An arginine on one strand of the target, an SCP2 domain-containing protein from Bacillaceae, had an unusual neighbour: the starting antibody Fv placed an arginine of its own close by, where two target glutamates offered countercharge. The rest of the site comprised charged and polar loops and a partly hydrophobic helical surface. All structures and binding outcomes here came from a structure prediction model, not from experiment.

Target sequence: MNVTLLQNGTRLNIARGYLSMVAVDNFLKRINHQPVVRILVPNEPVTVLIRNRKDACYLIFSKDKVEFIKEYNGEIDCELSGEEKMIQSILDGKIRLQEAIKLRHVQIECNYRTMLLLESFFWLQRVEG

Starting Fv: VH: QVQLVQSGAEVKKPGSSVKVSCKASGGSLDSPTLSWVRQAPGQGLEWMGSINRVLGVANYAQKFQGRVTITADESTSTAYMELSSLRSEDTAVYYCARNYNRRTDHWGQGTLVTVSS VL: DIQMTQSPSSVSASVGDRVTITCRASQGIEFFLNWYQQKPGKAPKLLIYAASKLQSGVPSRFSGSGSGTDFTLTISSLQPEDFATYYCQQRGITSTFGQGTKVEIK

In silico complex, binder last:
Amino acid sequence: MNVTLLQNGTRLNIARGYLSMVAVDNFLKRINHQPVVRILVPNEPVTVLIRNRKDACYLIFSKDKVEFIKEYNGEIDCELSGEEKMIQSILDGKIRLQEAIKLRHVQIECNYRTMLLLESFFWLQRVEG
Amino acid sequence: QVQLVQSGAEVKKPGSSVKVSCKASGGSLDSPTLSWVRQAPGQGLEWMGSINRVLGVANYAQKFQGRVTITADESTSTAYMELSSLRSEDTAVYYCARNYNRRTDHWGQGTLVTVSS
Amino acid sequence: DIQMTQSPSSVSASVGDRVTITCRASQGIEFFLNWYQQKPGKAPKLLIYAASKLQSGVPSRFSGSGSGTDFTLTISSLQPEDFATYYCQQRGITSTFGQGTKVEIK
Repeated sequence: MNVTLLQNGTRLNIARGYLSMVAVDNFLKRINHQPVVRILVPNEPVTVLIRNRKDACYLIFSKDKVEFIKEYNGEIDCELSGEEKMIQSILDGKIRLQEAIKLRHVQIECNYRTMLLLESFFWLQRVEG
Repeated sequence: QVQLVQSGAEVKKPGSSVKVSCKASGGSLDSPTLSWVRQAPGQGLEWMGSINRVLGVANYAQKFQGRVTITADESTSTAYMELSSLRSEDTAVYYCARNYNRRTDHWGQGTLVTVSS
Repeated sequence: DIQMTQSPSSVSASVGDRVTITCRASQGIEFFLNWYQQKPGKAPKLLIYAASKLQSGVPSRFSGSGSGTDFTLTISSLQPEDFATYYCQQRGITSTFGQGTKVEIK
């Protein structure tokens, strides 16, 4: 199932079938419109492979935008493994990334500085109210 | 250059425990995840578990759940694998290995554990 | 746990031959599969990761393909140093190796 969040001629390659369209759209709206997040995003992109056993997508943090894509062939900075519901909870800011890892709901493979940066991105973008 | 140096060979009696160490050097913080894999004589590779050395979080293969404990001491850059209630079938070479960027790219030299009466 | 089944169990081949080894997962695993080479008395050596990506320092005669449940390691022109045992590995929160394929000189 192909899902497009942008106009047809310039398509965002969204993870098909792994993460819900609503969760992805909500997260992207929040993070792309938050001034503090743009300050925290580093000059070089941070690429996160998000996966479970049989599905994968990539979350890319850049100075000009944050995007989800299905196919990416470059190097990654972080691999975050978890099932859809737990990944959605992290994206929504309902659970801290480090707490989810300590409870073994997700697994992460990246250096510690990258993990702290990602926790800031996910937690500081939590749904208000 | 990542190097993984494991403790020496051990001979153990059935019912006892063994604790194998794995000291990481060269880029140890770049990739905090270490895995443990064993290989019985003439047999294939068997994944036992892994640990994120910074967070101290371990995951285990179902077969070893309850018998294996994987820990890490970051002050010495050393991970440990302890296997309890040893049986003759646990005779194997035990490897630690580094996970990095979707791959297991560096392996320790292996530690032979022999379980015999 | 996911089971990984390799075929064949062994291959008898000559230098210069094309060798194909297959690996089947009991459930879909996308591209999360690695290939390793192991020589007697040595630790395994990574060849291919993410199903098809060649590890640095590995000769281009090695290639990997497949996704989902069916994967292939190909050695396009077998060399004397390629006689070894080859393992696939499904990689996730936990992991599983295939049983191995021994490539022997004919």

Numbering is sequential along each chain and follows no antibody scheme. Binder residues are labelled heavy or light, and unlabelled residues belong to the target.

At the start, heavy CDR2 covered the helical residues Ile101, Tyr112 and Met115, while heavy CDR3 reached Glu75 and Ile76. Light CDR1 lay along the stretch from Arg51 to Ala56, and light Arg91, beside Arg51, formed salt bridges with Glu79 and Glu109.

## Round 1: light 32

Swapping light phenylalanine 32 to glycine gave a predicted gain, and the variant became the current lead. The ring had rested against Leu49, Arg51 and Ala56, whereas glycine only grazed Arg51. Elsewhere, the backbones of heavy Asn101 and heavy Arg102 gained hydrogen bonds to Glu109, and light Ile29 replaced light Gly28 as a backbone partner of Arg53. Removing the ring may have let the loops settle differently.

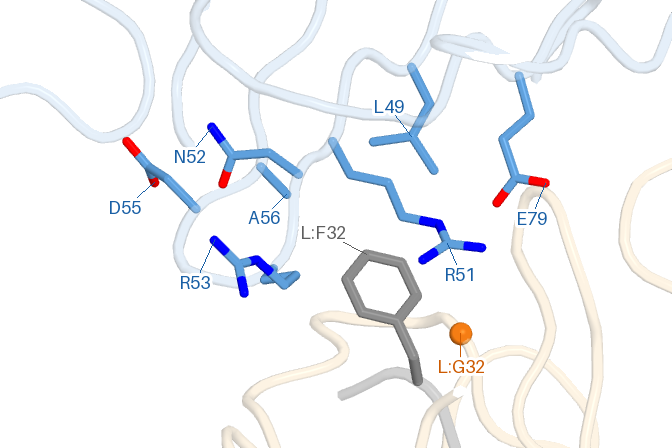
Light phenylalanine 32 to glycine, with the old side chain gray, the new residue orange, and target residues including Leu49, Arg51 and Ala56 blue. Only one of the repeated predictions is pictured each time, with dashes for its possible hydrogen bonds; the text follows the consensus of the predictions, so the two can differ.

## Round 2: heavy 103 and light 91

Heavy arginine 103 to alanine, together with light arginine 91 to lysine, made the modelled interaction far weaker. Alanine gave up the salt bridge to Glu75. Lysine kept the bridge to Glu109 but not to Glu79, and the binder shifted. Arginine's broad guanidinium group can span carboxylates more readily than lysine's amine, so lost charge pairing was a plausible cause, though neither swap was tested alone.

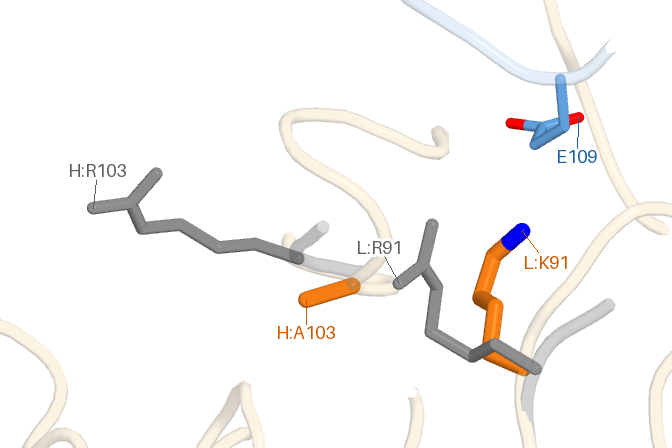
Light arginine 91 to lysine and heavy arginine 103 to alanine, with Glu109 drawn and the old binder laid onto the new pose.

## Round 3: heavy 32 and light 30

With heavy proline 32 to leucine and light glutamate 30 to glycine, the design was more likely to bind, by the model, and both swaps were carried forward. Proline had only brushed Cys110 and Asn111. Leucine nestled against both, reached Tyr112 and Met115, and made a backbone-to-backbone hydrogen bond with Cys110. Unlike proline, it has an amide hydrogen to donate, and its branched side chain suits hydrophobic neighbours.

Light Gly30 traded glutamate's contacts with Lys54 and Asp55 for a main-chain bond to Arg53. The leucine offered the clearer chemical rationale, but the gain belonged to the pair.

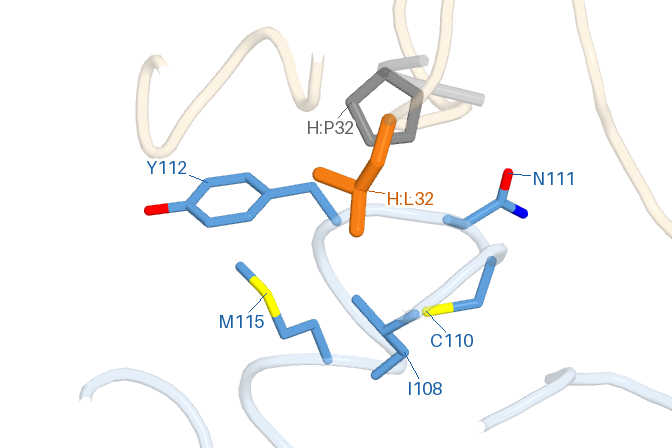
Heavy proline 32 to leucine beside Cys110, Asn111, Tyr112 and Met115.

## Round 4: heavy 58 and light 30

Heavy alanine 58 to glutamine and light glycine 30 to glutamate left the prediction about level, and neither was kept. Glutamine retained the backbone hydrogen bond to Arg104 and added one through its side chain. The restored glutamate held the bond to Arg53 and touched Lys54 again. Such polar contacts compete with water, which may explain why they brought no clear benefit.

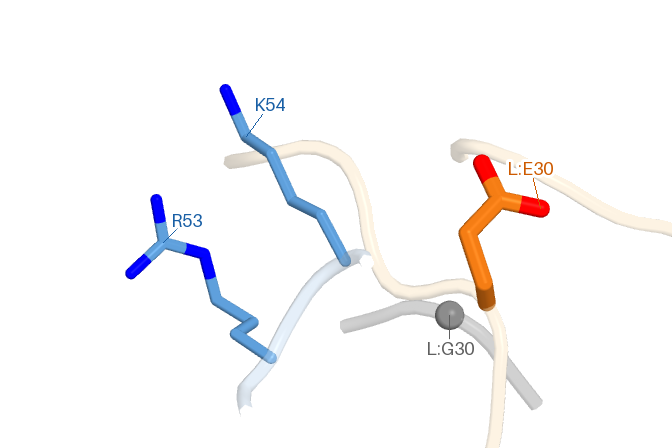
Light glycine 30 to glutamate next to Arg53 and Lys54.

## Round 5: heavy 100 and 102

A predicted loss followed heavy tyrosine 100 to leucine and heavy arginine 102 to lysine. Tyrosine had lain against Cys110 and Asn111, while leucine scarcely reached Asn111. Arginine had contacted Leu49 and Ile76 and bonded to Glu109 through its backbone, but lysine lay against Asp77 instead. Heavy Asn101 and heavy Arg103 also lost their hold on Glu75, suggesting that the pair unsettled much of heavy CDR3.

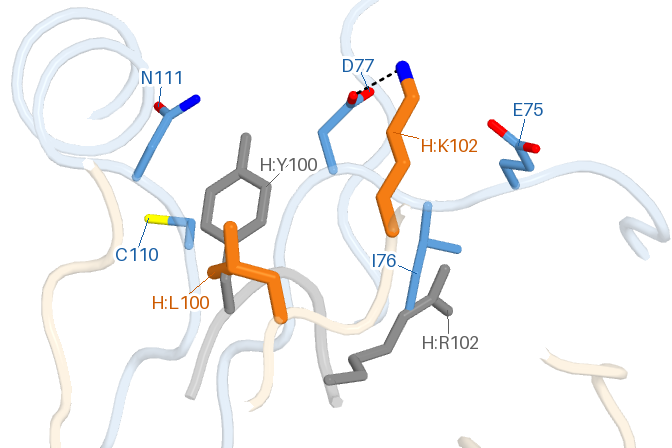
Heavy arginine 102 to lysine and heavy tyrosine 100 to leucine near Glu75, Ile76, Asp77, Cys110 and Asn111, with the old binder laid onto the new pose.

## Round 6: light 92

After light glycine 92 to threonine, the modelled interaction was about as strong as before, so the current lead stood. Glycine had skimmed Arg51 and Gln107, and threonine skimmed Arg51 and Glu79. The binder moved, giving heavy Asp30 new hydrogen bonds to the backbones of Tyr112 and Arg113 while costing heavy Leu32 its bond to Cys110. These exchanges apparently cancelled.

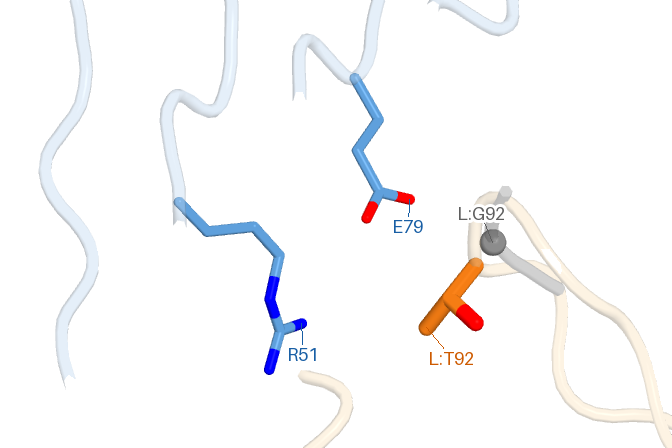
Light glycine 92 to threonine near Arg51 and Glu79, with the old binder laid onto the new pose.

## Round 7: heavy 58

Heavy alanine 58 to leucine brought a large predicted loss. The backbone bond to Arg104 survived, but leucine found no new partner, and heavy Asp30 and heavy Ser31 lost contacts with Asn111. Size alone seemed an unlikely cause, because glutamine had been tolerated in round 4. The local contacts did not explain so large a drop.

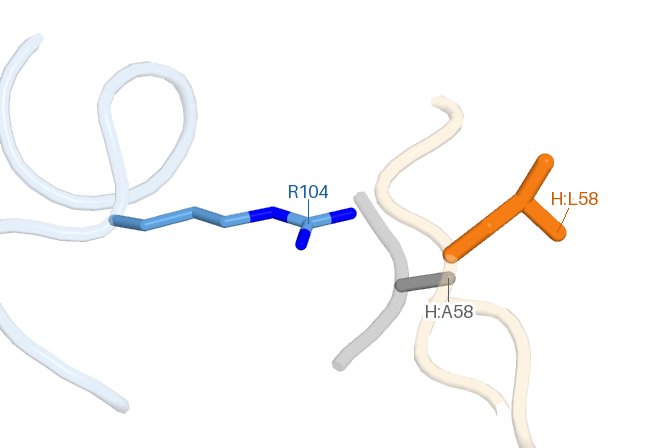
Heavy alanine 58 to leucine beside Arg104.

## Round 8: heavy 30

Changing heavy aspartate 30 to tyrosine made the design far less likely to bind, by the model. Aspartate had sat against Asn111, with its backbone bonded to that of Tyr112. Tyrosine kept neither contact and made only a glancing one with Ile108. The binder shifted and heavy Leu32 came away from Asn111, perhaps because the bulky ring could not fit where the two backbones met.

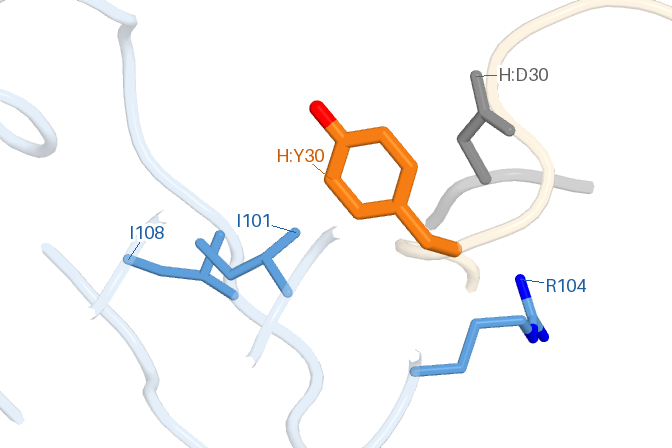
Heavy aspartate 30 to tyrosine with Ile101, Arg104 and Ile108, the old binder laid onto the new pose.

## Round 9: heavy 32

The modelled interaction became far weaker with heavy leucine 32 to lysine. Leucine had fitted among Cys110, Asn111, Tyr112 and Met115. The lysine variant could not be placed reliably, so its contacts were unknown. A reasonable inference was that this partly hydrophobic patch could not repay the cost of stripping water from a charged amine.

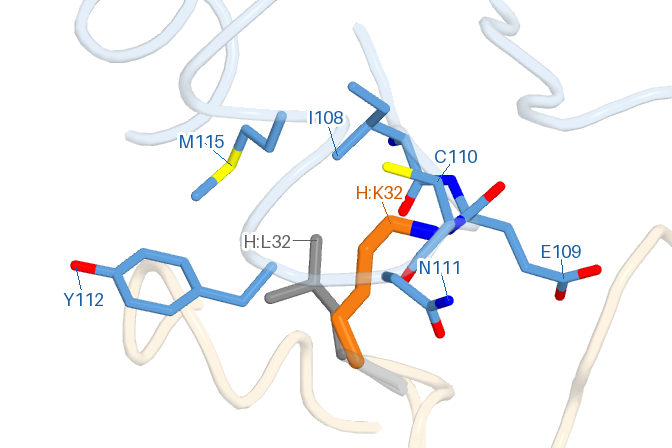
Heavy leucine 32 to lysine near Cys110, Tyr112 and Met115, with the variant laid onto the earlier pose.

## Round 10: heavy 100 and light 28

Heavy tyrosine 100 to phenylalanine, paired with light glycine 28 to asparagine, produced a large predicted loss. In the current lead, the tyrosine leaned on Cys110 and Asn111 and the glycine lightly touched Arg53. The variant's pose was too uncertain to read. The missing hydroxyl, the added side chain in light CDR1, or both could have been responsible.

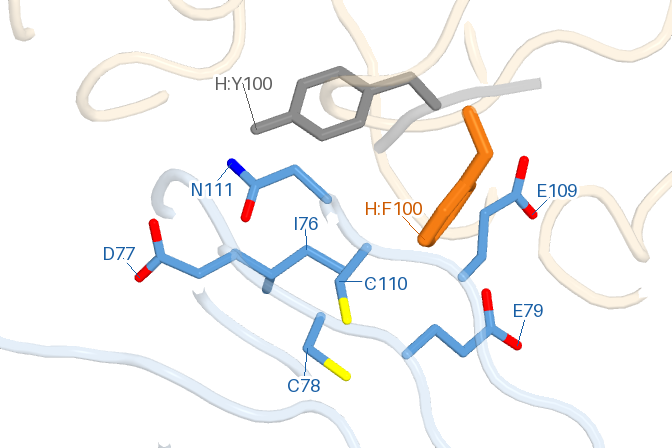
Heavy tyrosine 100 to phenylalanine among Asp77, Glu79, Glu109, Cys110 and Asn111.

## Round 11: heavy 52

By the model, heavy asparagine 52 to aspartate left the design much less likely to bind. Asparagine had been at the fringe of Ile101, Ile108 and Met115, and no dependable complex emerged with aspartate. The two residues are nearly identical in shape, which pointed to the cost of a charge near hydrophobic groups, or to a lost hydrogen-bond donor within the loop.

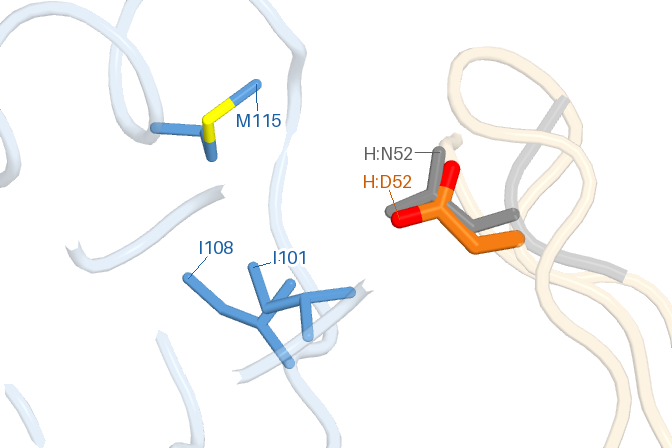
Heavy asparagine 52 to aspartate facing Ile101, Ile108 and Met115.

## Round 12: light 28

Light glycine 28 to arginine sharply weakened the modelled interaction. Glycine had made only slight contact with Arg53, and the model could not settle on a placement for the variant. Repulsion from Arg53 and Lys54 was a plausible reason, although there were no reliable new contacts to support it.

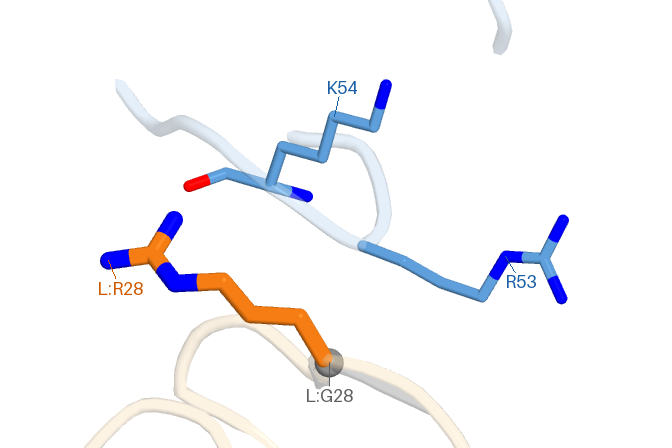
Light glycine 28 to arginine near Arg53 and Lys54, with the variant laid onto the earlier pose.

## Round 13: light 93

Light isoleucine 93 to leucine gave no clear predicted gain or loss and was not retained. Isoleucine had rested on Gln107 and bonded to it through the backbone. Leucine spread along Arg104, His105, Val106 and Gln107, while light Gly92 took over the backbone bond. Either branching pattern seemed to suit this surface.

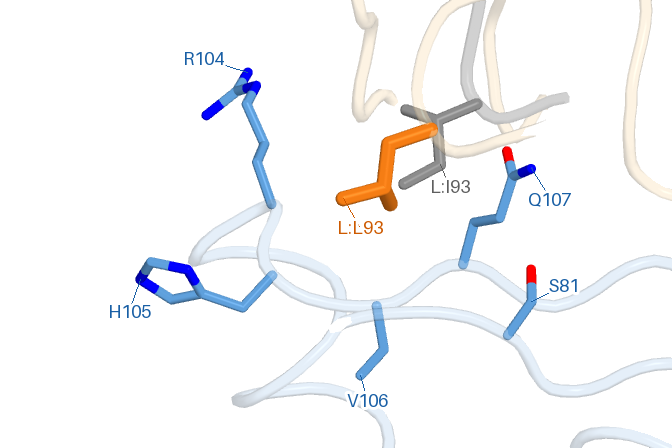
Light isoleucine 93 to leucine with Ser81 and the stretch from Arg104 to Gln107.

## Round 14: light 32

Swapping light glycine 32 to phenylalanine strengthened the modelled interaction, and this variant became the current lead. Where glycine had hardly met Arg51, the ring lay against Arg51, Arg53 and Lys54, whose long cationic side chains suit an aromatic partner. Light Gln27 and light Gly28 regained contacts with Arg53, as did light Phe31 with Ala56, though light Gly30 lost its backbone bond.

This reversed round 1, yet both steps were predicted gains. The round 3 swaps had come between them, and the ring now had partly different neighbours, so its value appeared to depend on the surrounding sequence.

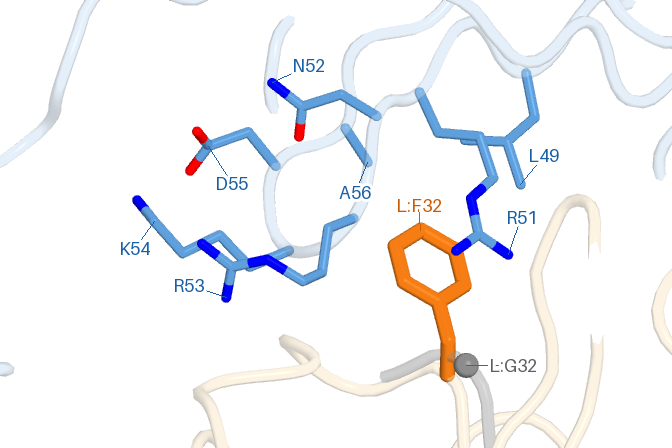
Light glycine 32 to phenylalanine beside Arg51, Arg53 and Lys54.

## Round 15: light 28

With light glycine 28 to proline, the design was about as likely to bind, by the model, and glycine stayed. Proline preserved the backbone bond to Arg53 and added contact with Lys54. Glycine's flexibility therefore seemed unnecessary here, at least with light Phe32 restored.

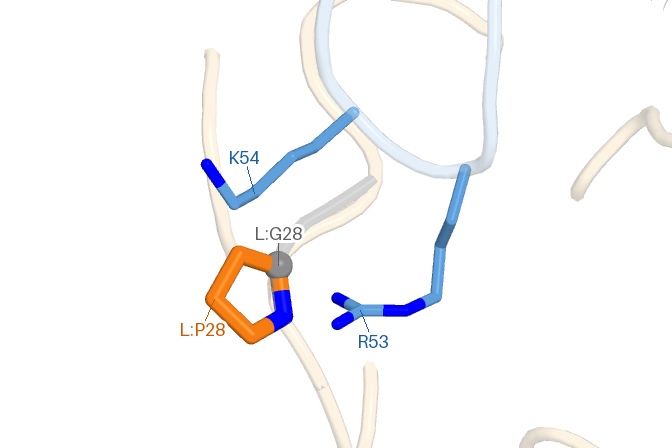
Light glycine 28 to proline next to Arg53 and Lys54.

## Round 16: light 30

Light glycine 30 to asparagine left the modelled interaction essentially unchanged and was not adopted. Glycine had just brushed Arg53 and Lys54. Asparagine lay against Lys54 and hydrogen-bonded to its backbone, but light Phe32 lost touch with that lysine, so one contact may simply have replaced another.

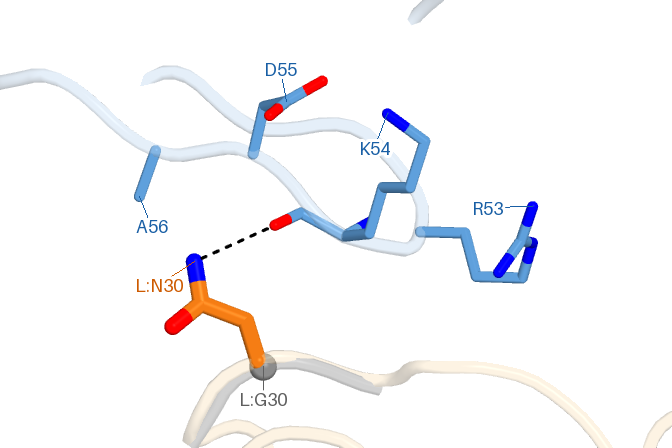
Light glycine 30 to asparagine with Arg53, Lys54, Asp55 and Ala56.

## The final design and what the target wants

The best design was that of round 14, far more likely to bind than the start, by the model. It differed from the start only by heavy proline 32 to leucine and light glutamate 30 to glycine.

Final Fv: VH: QVQLVQSGAEVKKPGSSVKVSCKASGGSLDSLTLSWVRQAPGQGLEWMGSINRVLGVANYAQKFQGRVTITADESTSTAYMELSSLRSEDTAVYYCARNYNRRTDHWGQGTLVTVSS VL: DIQMTQSPSSVSASVGDRVTITCRASQGIGFFLNWYQQKPGKAPKLLIYAASKLQSGVPSRFSGSGSGTDFTLTISSLQPEDFATYYCQQRGITSTFGQGTKVEIK

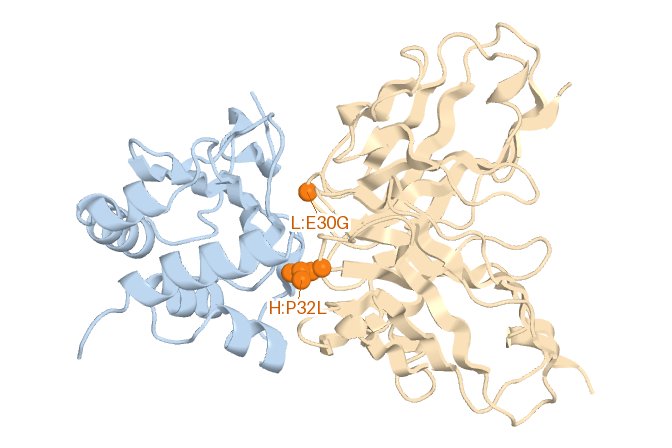
The final complex, with the target pale blue, the binder pale orange and the side chains that differ from the start as orange spheres.

On the heavy chain, the predictions favored a CDR1 running closely along Cys110 to Tyr112, with a compact aspartate at heavy 30 and a hydrophobic leucine at heavy 32 reaching Met115. Aliphatic residues at heavy 54, 55 and 57 covered the helical surface, though they were never varied. In CDR3, the favored set was heavy Tyr100 against Cys110 and Asn111, heavy Arg102 against Leu49 and Ile76, and heavy Arg103 paired with Glu75, each tested only in double swaps.

On the light chain, the predictions favored light Arg91 bridging Glu79 and Glu109, with the same caveat, and an aromatic ring at light 32 once the round 3 swaps were present. Light 30, 92 and 93 tolerated the alternatives tried, and light 28 accepted proline.

The predictions argued against lysine at heavy 32 or aspartate at heavy 52, both charges near hydrophobic target residues, and against arginine at light 28 beside the basic loop. They also disfavored tyrosine at heavy 30 and leucine at heavy 58, and showed no clear reward for extra side-chain hydrogen bonds to Arg104 or Lys54.